# Fitting a minibinder to a basic face of ribosomal protein bS16

The site on small ribosomal subunit protein bS16, from Actinomycetota, posed a problem of charge. Arginine and lysine lie there among exposed backbone and a few nonpolar side chains, and a partner has to cover these groups while replacing the water that surrounds them.

Target sequence: MSVKLRLTRVGKTKQPHYRIVAADTRSARDGRFLEIVGNYHPQSEPSALTVDNEKAMKWLKQGALPSDRVKKLLEISGVWAEFTASKKSK

Starting 70-residue minibinder: YHYYYFKRILKLNKKEFKKFYKDLEKKAKKKGLSKKELKDMKIVFEDAHDTPESPGSINDVLSFMKDVGL

The structures and binding changes were all computed by a prediction model, with nothing measured. Every mutation was in the binder, and the residues it is described as touching are the target's.

## Round 1

Val44 went to Ile and Glu53 to Leu. The valine had rested on the target's Arg9 and Tyr18, while the glutamate grazed Thr25. Predicted binding was severely impaired. No reliable complex emerged, so neither mutation could be singled out.

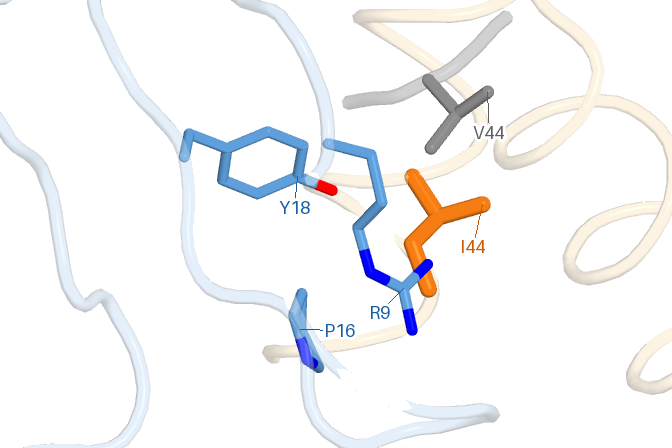
Val44 to Ile near Arg9, Pro16 and Tyr18, with the old side chain gray, the new one orange and target residues blue. Here and below, any dashes link polar atoms that lie close in one sampled model; only those that persist from model to model count as bonds in the text.

## Round 2

Lys36 to Tyr came with Phe64 to Trp and Asp67 to Ile. Lys36 had met the target's Gln43, and the other two had held Arg9, by packing and a salt bridge respectively. Expected affinity was badly compromised. The model found no convincing placement, perhaps because two partners of Arg9 changed at once.

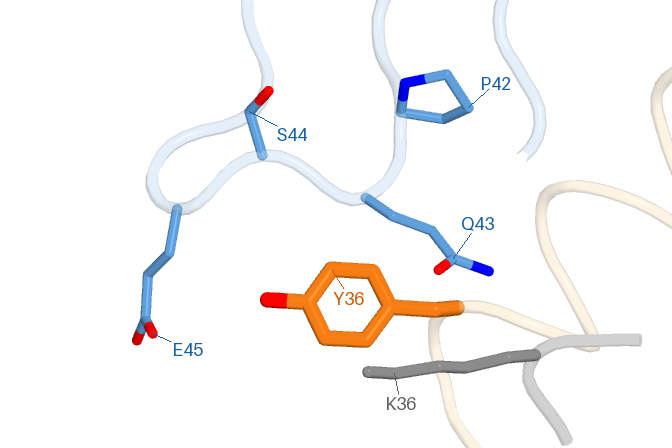
Lys36 to Tyr beside target Pro42, Gln43, Ser44 and Glu45.

## Round 3

Asn59, which brushed the target's Asp30 and Gly31, went to Lys, and Asp60 to Asn. Asp60 had salt-bridged Arg6 and hydrogen-bonded to the Arg9 backbone. The binder was expected to bind less tightly. Lys59 hardly reached Asp30. Asn60 bonded to the Leu7 and Arg9 backbone, but an amide cannot form the salt bridge, which probably mattered.

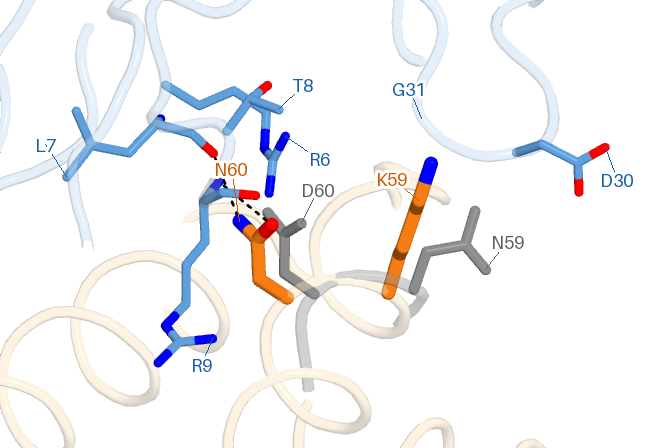
Asp60 to Asn and Asn59 to Lys, with target Arg6, Arg9 and Asp30.

## Round 4

Val44 to Ile was combined with Pro55 to Gln and Asp60 to Thr, at positions touching the target's Arg9 and Tyr18, Gly31, and Arg6 and Arg9 respectively. Modelled binding fell sharply. Ile44 kept the valine's contacts and Gln55 lay against Ala28, but Thr60 only skimmed the strand. The binder's Thr51 and Ser57 also lost their hydrogen bonds to Arg6, suggesting that the network around this arginine had loosened.

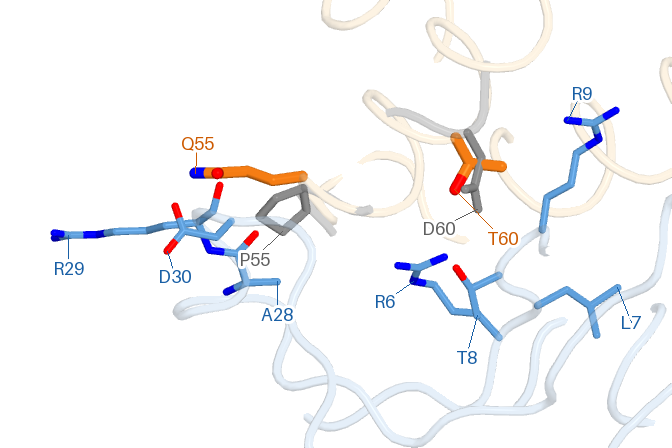
Pro55 to Gln and Asp60 to Thr, with target Arg6, Arg9 and Ala28.

## Round 5

Asp40 became Leu and Asp60 became Glu. Asp40 had paired with the target's Arg9 and hydrogen-bonded to Tyr18, while Asp60 paired with Arg6. Predicted affinity dropped steeply, and no dependable structure formed. Leucine can make neither polar interaction, and glutamate's extra methylene may have misplaced its charge.

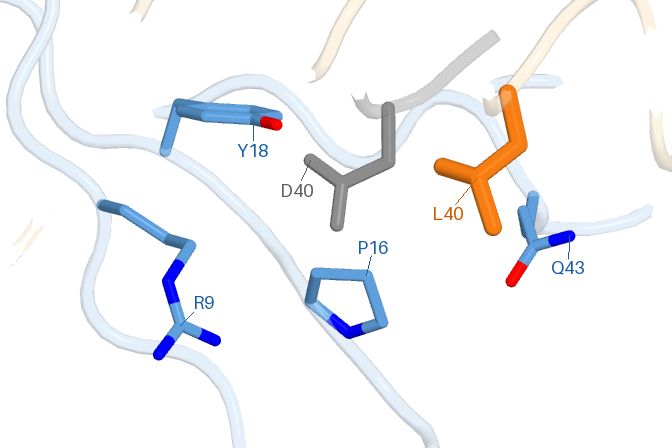
Asp40 to Leu among target Arg9, Pro16, Tyr18 and Gln43.

## Round 6

Leu24, with no lasting target contact, went to Val, and Pro55, lying against the target's Gly31, went to Glu. The variant was expected to bind far less tightly. Without a trustworthy pose the cause stayed open, though a carboxylate near the target's Asp30 could have been repelled.

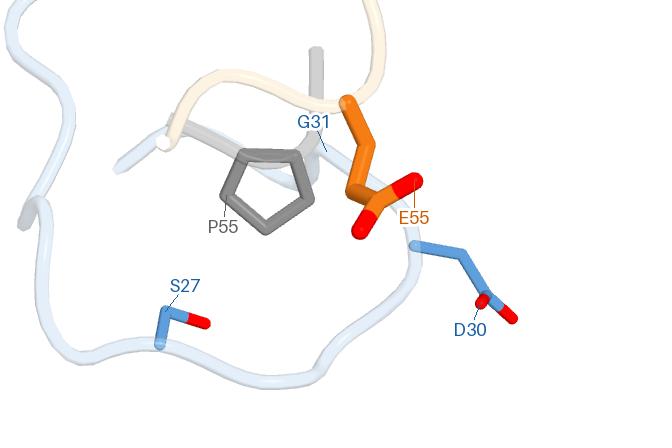
Pro55 to Glu, laid onto the earlier design's pose, near target Ser27, Asp30 and Gly31.

## Round 7

The mutations were Asn13 to Pro, Lys36 to Ile and Glu53 to Asp. Asn13 had no steady contact, Lys36 met the target's Gln43, and Glu53 grazed Thr25. Predicted binding improved, and this became the running best. Ile36 kept the backbone hydrogen bond to Gln43 and added packing on Pro16, while Asp53 settled against Thr25. A branched hydrocarbon plausibly suited the proline ring, though the three mutations shared the credit.

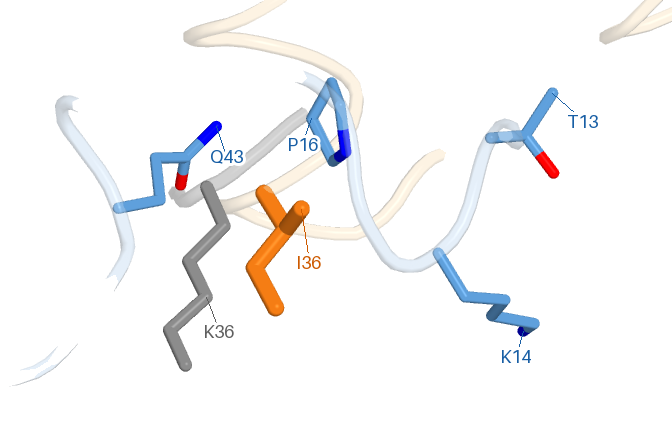
Lys36 to Ile beside target Thr13, Lys14, Pro16 and Gln43.

## Round 8

Asp47 and Ser57 both went to Ile. The aspartate had hydrogen-bonded to the target's Leu7 backbone and Ser67, and the serine to Arg6. Computed affinity was heavily compromised. Ile47 packed against Leu7 and Tyr18, Ile57 lost contact, and the binder shifted. Nonpolar packing apparently could not replace those hydrogen bonds.

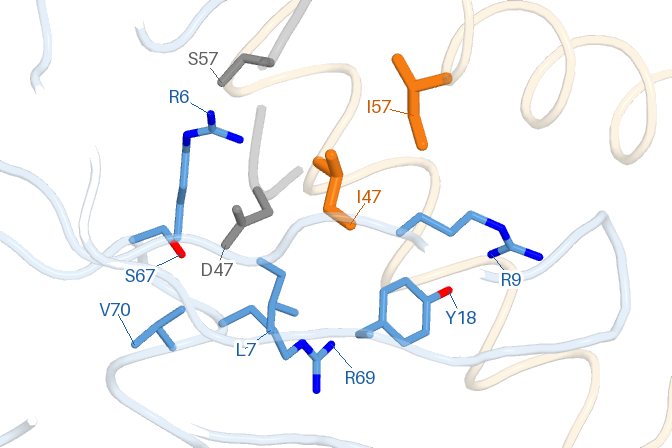
Asp47 to Ile and Ser57 to Ile, with target Arg6, Leu7, Tyr18 and Ser67.

## Round 9

Ile43 and Asp47 each went to Glu, and Asp53 to Phe. Ile43 had lain against the target's Tyr18, Pro42 and Arg69, Asp47 had bonded to Leu7 and Ser67, and Asp53 had touched Thr25. Much weaker binding was expected, with no credible docking. Putting a charge on the Tyr18 and Pro42 patch was one likely cost.

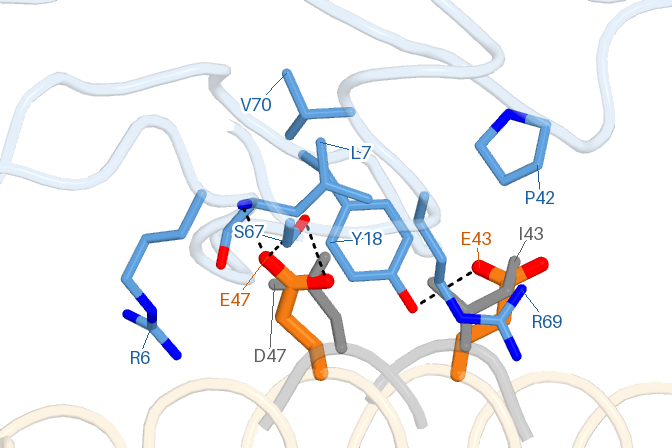
Asp47 to Glu and Ile43 to Glu, with target Leu7, Tyr18, Pro42 and Ser67.

## Round 10

Asp40 to Asn, Ile43 to Pro and Val44 to Ala altered a stretch of the third helix that covered the target's Arg9, Pro16, Tyr18 and Pro42. Modelled binding was greatly impaired, and the complex could not be placed reliably. The mutations removed a charge and nonpolar surface, and proline may also have distorted the helix.

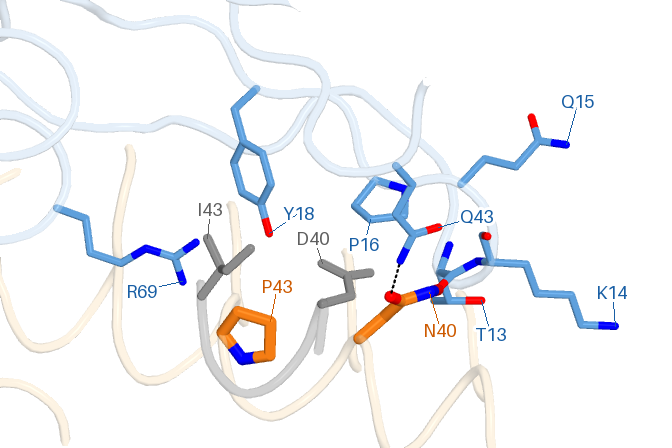
Asp40 to Asn and Ile43 to Pro, with target Pro16, Tyr18, Gln43 and Arg69.

## Round 11

Tyr1 went to Gln and Tyr4 to Glu, neither tyrosine having held any steady contact with the target. Predicted affinity improved, making this the running best. The new residues also stayed off the interface, so contacts did not explain the gain. An effect on the binder's fold or net charge was possible.

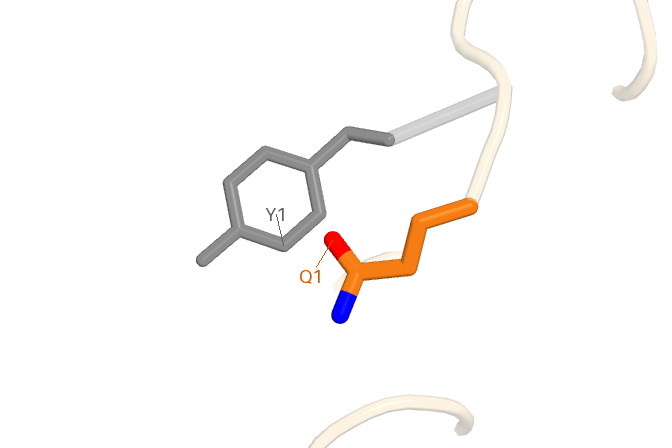
Tyr1 to Gln, with no target residue close enough to draw.

## Round 12

Lys42 went to Glu, and Asp53 and Asp67 both to Ser. Lys42 had brushed the target's Arg69, Asp53 had rested on Thr25, and Asp67 had salt-bridged Arg9 and touched Thr13. The binder was expected to hold far less tightly. All three replacements made only glancing contact, and the binder's Asp60 and Phe64 stopped packing on Arg9. Losing the Asp67 charge may have released that arginine.

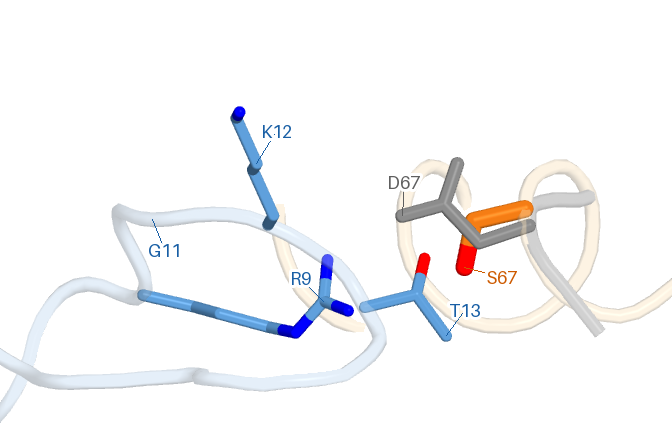
Asp67 to Ser near target Arg9, Gly11, Lys12 and Thr13.

## Round 13

Ser54 to Asp and Gly56 to Tyr replaced two small residues that only skirted the target around Arg6. Predicted binding was strongly impaired. Yet Asp54 salt-bridged Arg6, and Tyr56 spread over Arg6, Gly31, Arg32 and Phe33. Although the binder's Asp53 left Thr25, the contacts gave no clear explanation, and the richer interface did not mean a better prediction.

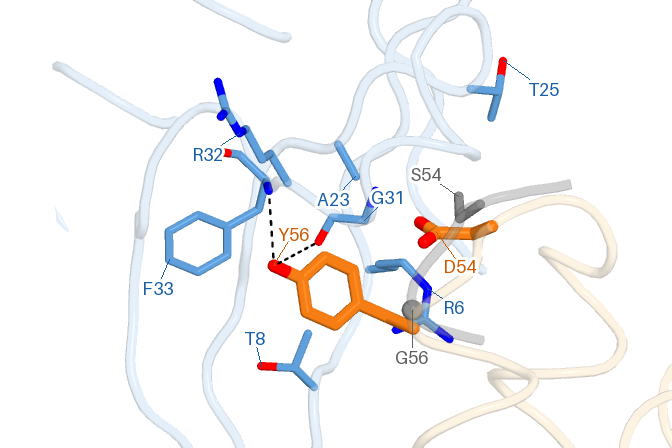
Gly56 to Tyr and Ser54 to Asp, with target Arg6, Thr25, Gly31 and Phe33.

## Round 14

Glu37 became Gln, Pro55 became Asp and Asp60 became Val. Glu37 had grazed the target's Thr13, Pro55 had packed on Arg29, and Asp60 had held Arg6 and Arg9. Expected affinity suffered a large loss, with no well-defined complex. Valine's side chain offers neither charge nor hydrogen bonds, a probable contributor.

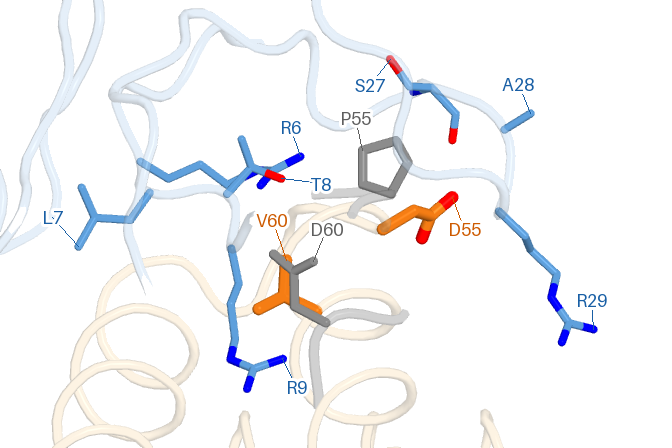
Pro55 to Asp and Asp60 to Val, with target Arg6, Arg9 and Arg29.

## Round 15

Pro52, which had no steady contact, went to Ala, and Asn59, at the edge of the target's Asp30 and Gly31, went to Leu. Tighter binding was expected, and the pair entered the running best. Leu59 packed on Asp30, the binder's Asp53 gained a salt bridge to Lys4, and the Gly56 backbone bonded to Arg6. Removing the proline may have let the loop settle, or leucine may have seated the helix better.

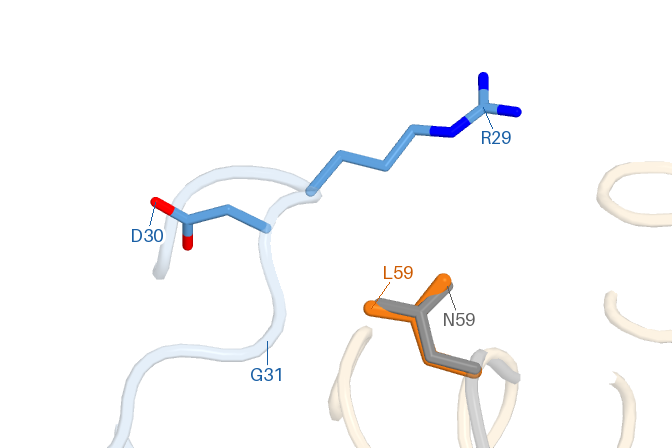
Asn59 to Leu beside target Arg29, Asp30 and Gly31.

## Round 16

Ile36, against the target's Pro16 and Gln43, went to Val, and Lys42, then without steady contact, to His. Predicted binding was essentially preserved, and the running best stayed unchanged. Val36 kept the same contacts and His42 merely brushed Arg69, so a smaller branched side chain seemed sufficient at position 36.

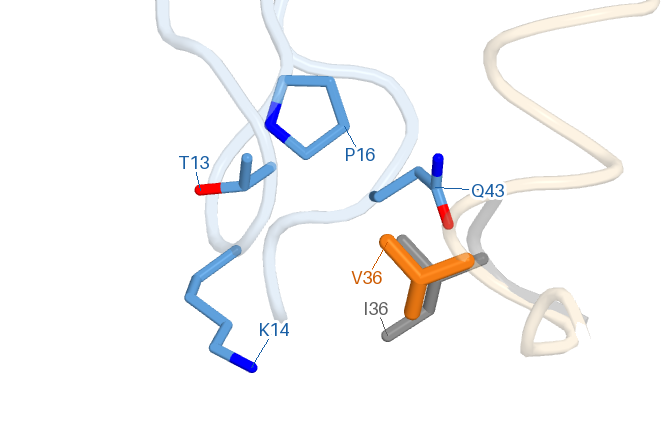
Ile36 to Val near target Thr13, Lys14, Pro16 and Gln43.

## Round 17

Ile36 to Ala was paired with Asp60 to Asn. Ile36 had packed on the target's Pro16 and Gln43, and Asp60 had engaged Arg6, Thr8 and Arg9. Computed affinity was compromised. Ala36 kept only its backbone bond, and Asn60 again bonded to the strand's backbone without the Arg6 salt bridge. Either loss could have contributed.

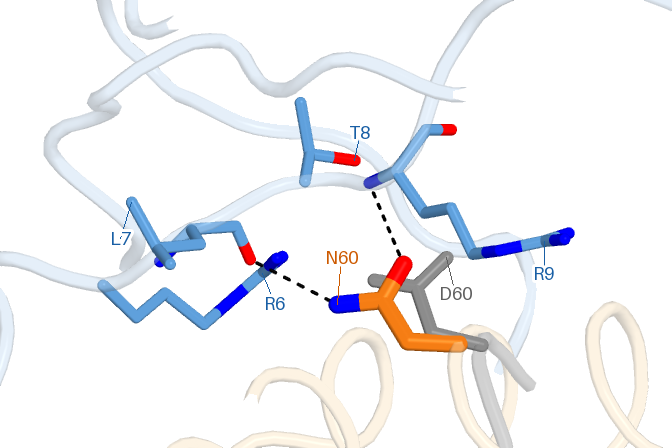
Asp60 to Asn along target Arg6, Leu7, Thr8 and Arg9.

## Round 18

Gln1 went to Glu, Glu46 to Asp and Phe64 to Tyr. Gln1 was off the interface, Glu46 had salt-bridged the target's Arg69, and Phe64 had packed on Arg9. The variant was expected to bind much less tightly. Both contacts survived, although the binder's Asp60 lost its bond to the Arg9 backbone. So small a change did not readily explain so large a drop.

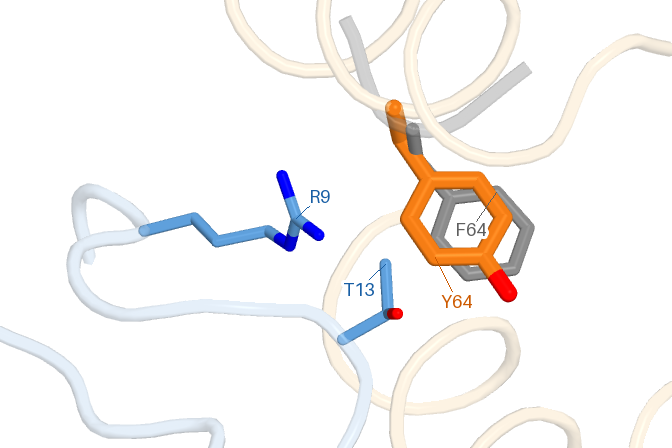
Phe64 to Tyr beside target Arg9 and Thr13.

## The best design

The round 15 design, which also carried the mutations of rounds 7 and 11, was the best overall. It had a confidently modelled interface and was predicted to bind far better than the start.

Final sequence: QHYEYFKRILKLPKKEFKKFYKDLEKKAKKKGLSKIELKDMKIVFEDAHDTADSPGSILDVLSFMKDVGL

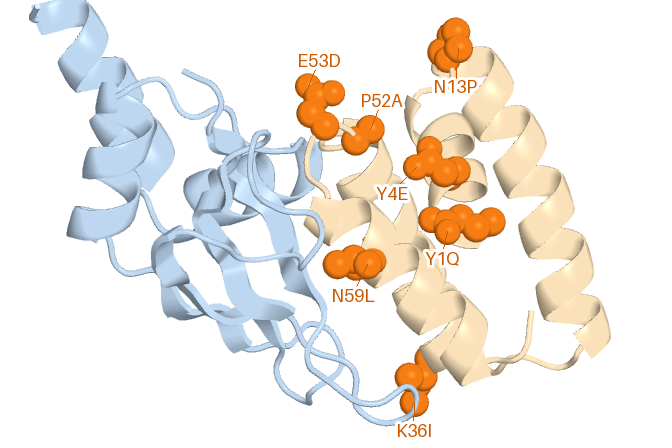
The final complex, with the target pale blue, the binder pale orange and side chains that differ from the start as orange spheres.

## What this target wants

The predictions favored carboxylates placed against the target's basic residues: binder Asp60 at Arg6, Asp40 and Asp67 at Arg9, Glu46 at Arg69 and Asp53 at Lys4. Binder Asp47 and Ser57 supplied hydrogen bonds along the same strand as Arg6. Every variant that replaced Asp40, Asp47, Asp60 or Asp67 fared worse, although none changed that residue alone.

Around this polar center, the favored designs placed nonpolar side chains: Ile or Val at binder position 36 against Pro16, Ile43 on Tyr18 and Pro42, Val44 and Phe64 on Arg9, and Leu59 on Asp30. They kept Pro55 and a small Gly56 at the start of the fourth helix. The predictions argued against neutralizing or lengthening the central aspartates, putting charge or proline at position 43, and adding bulk simply to make more contacts.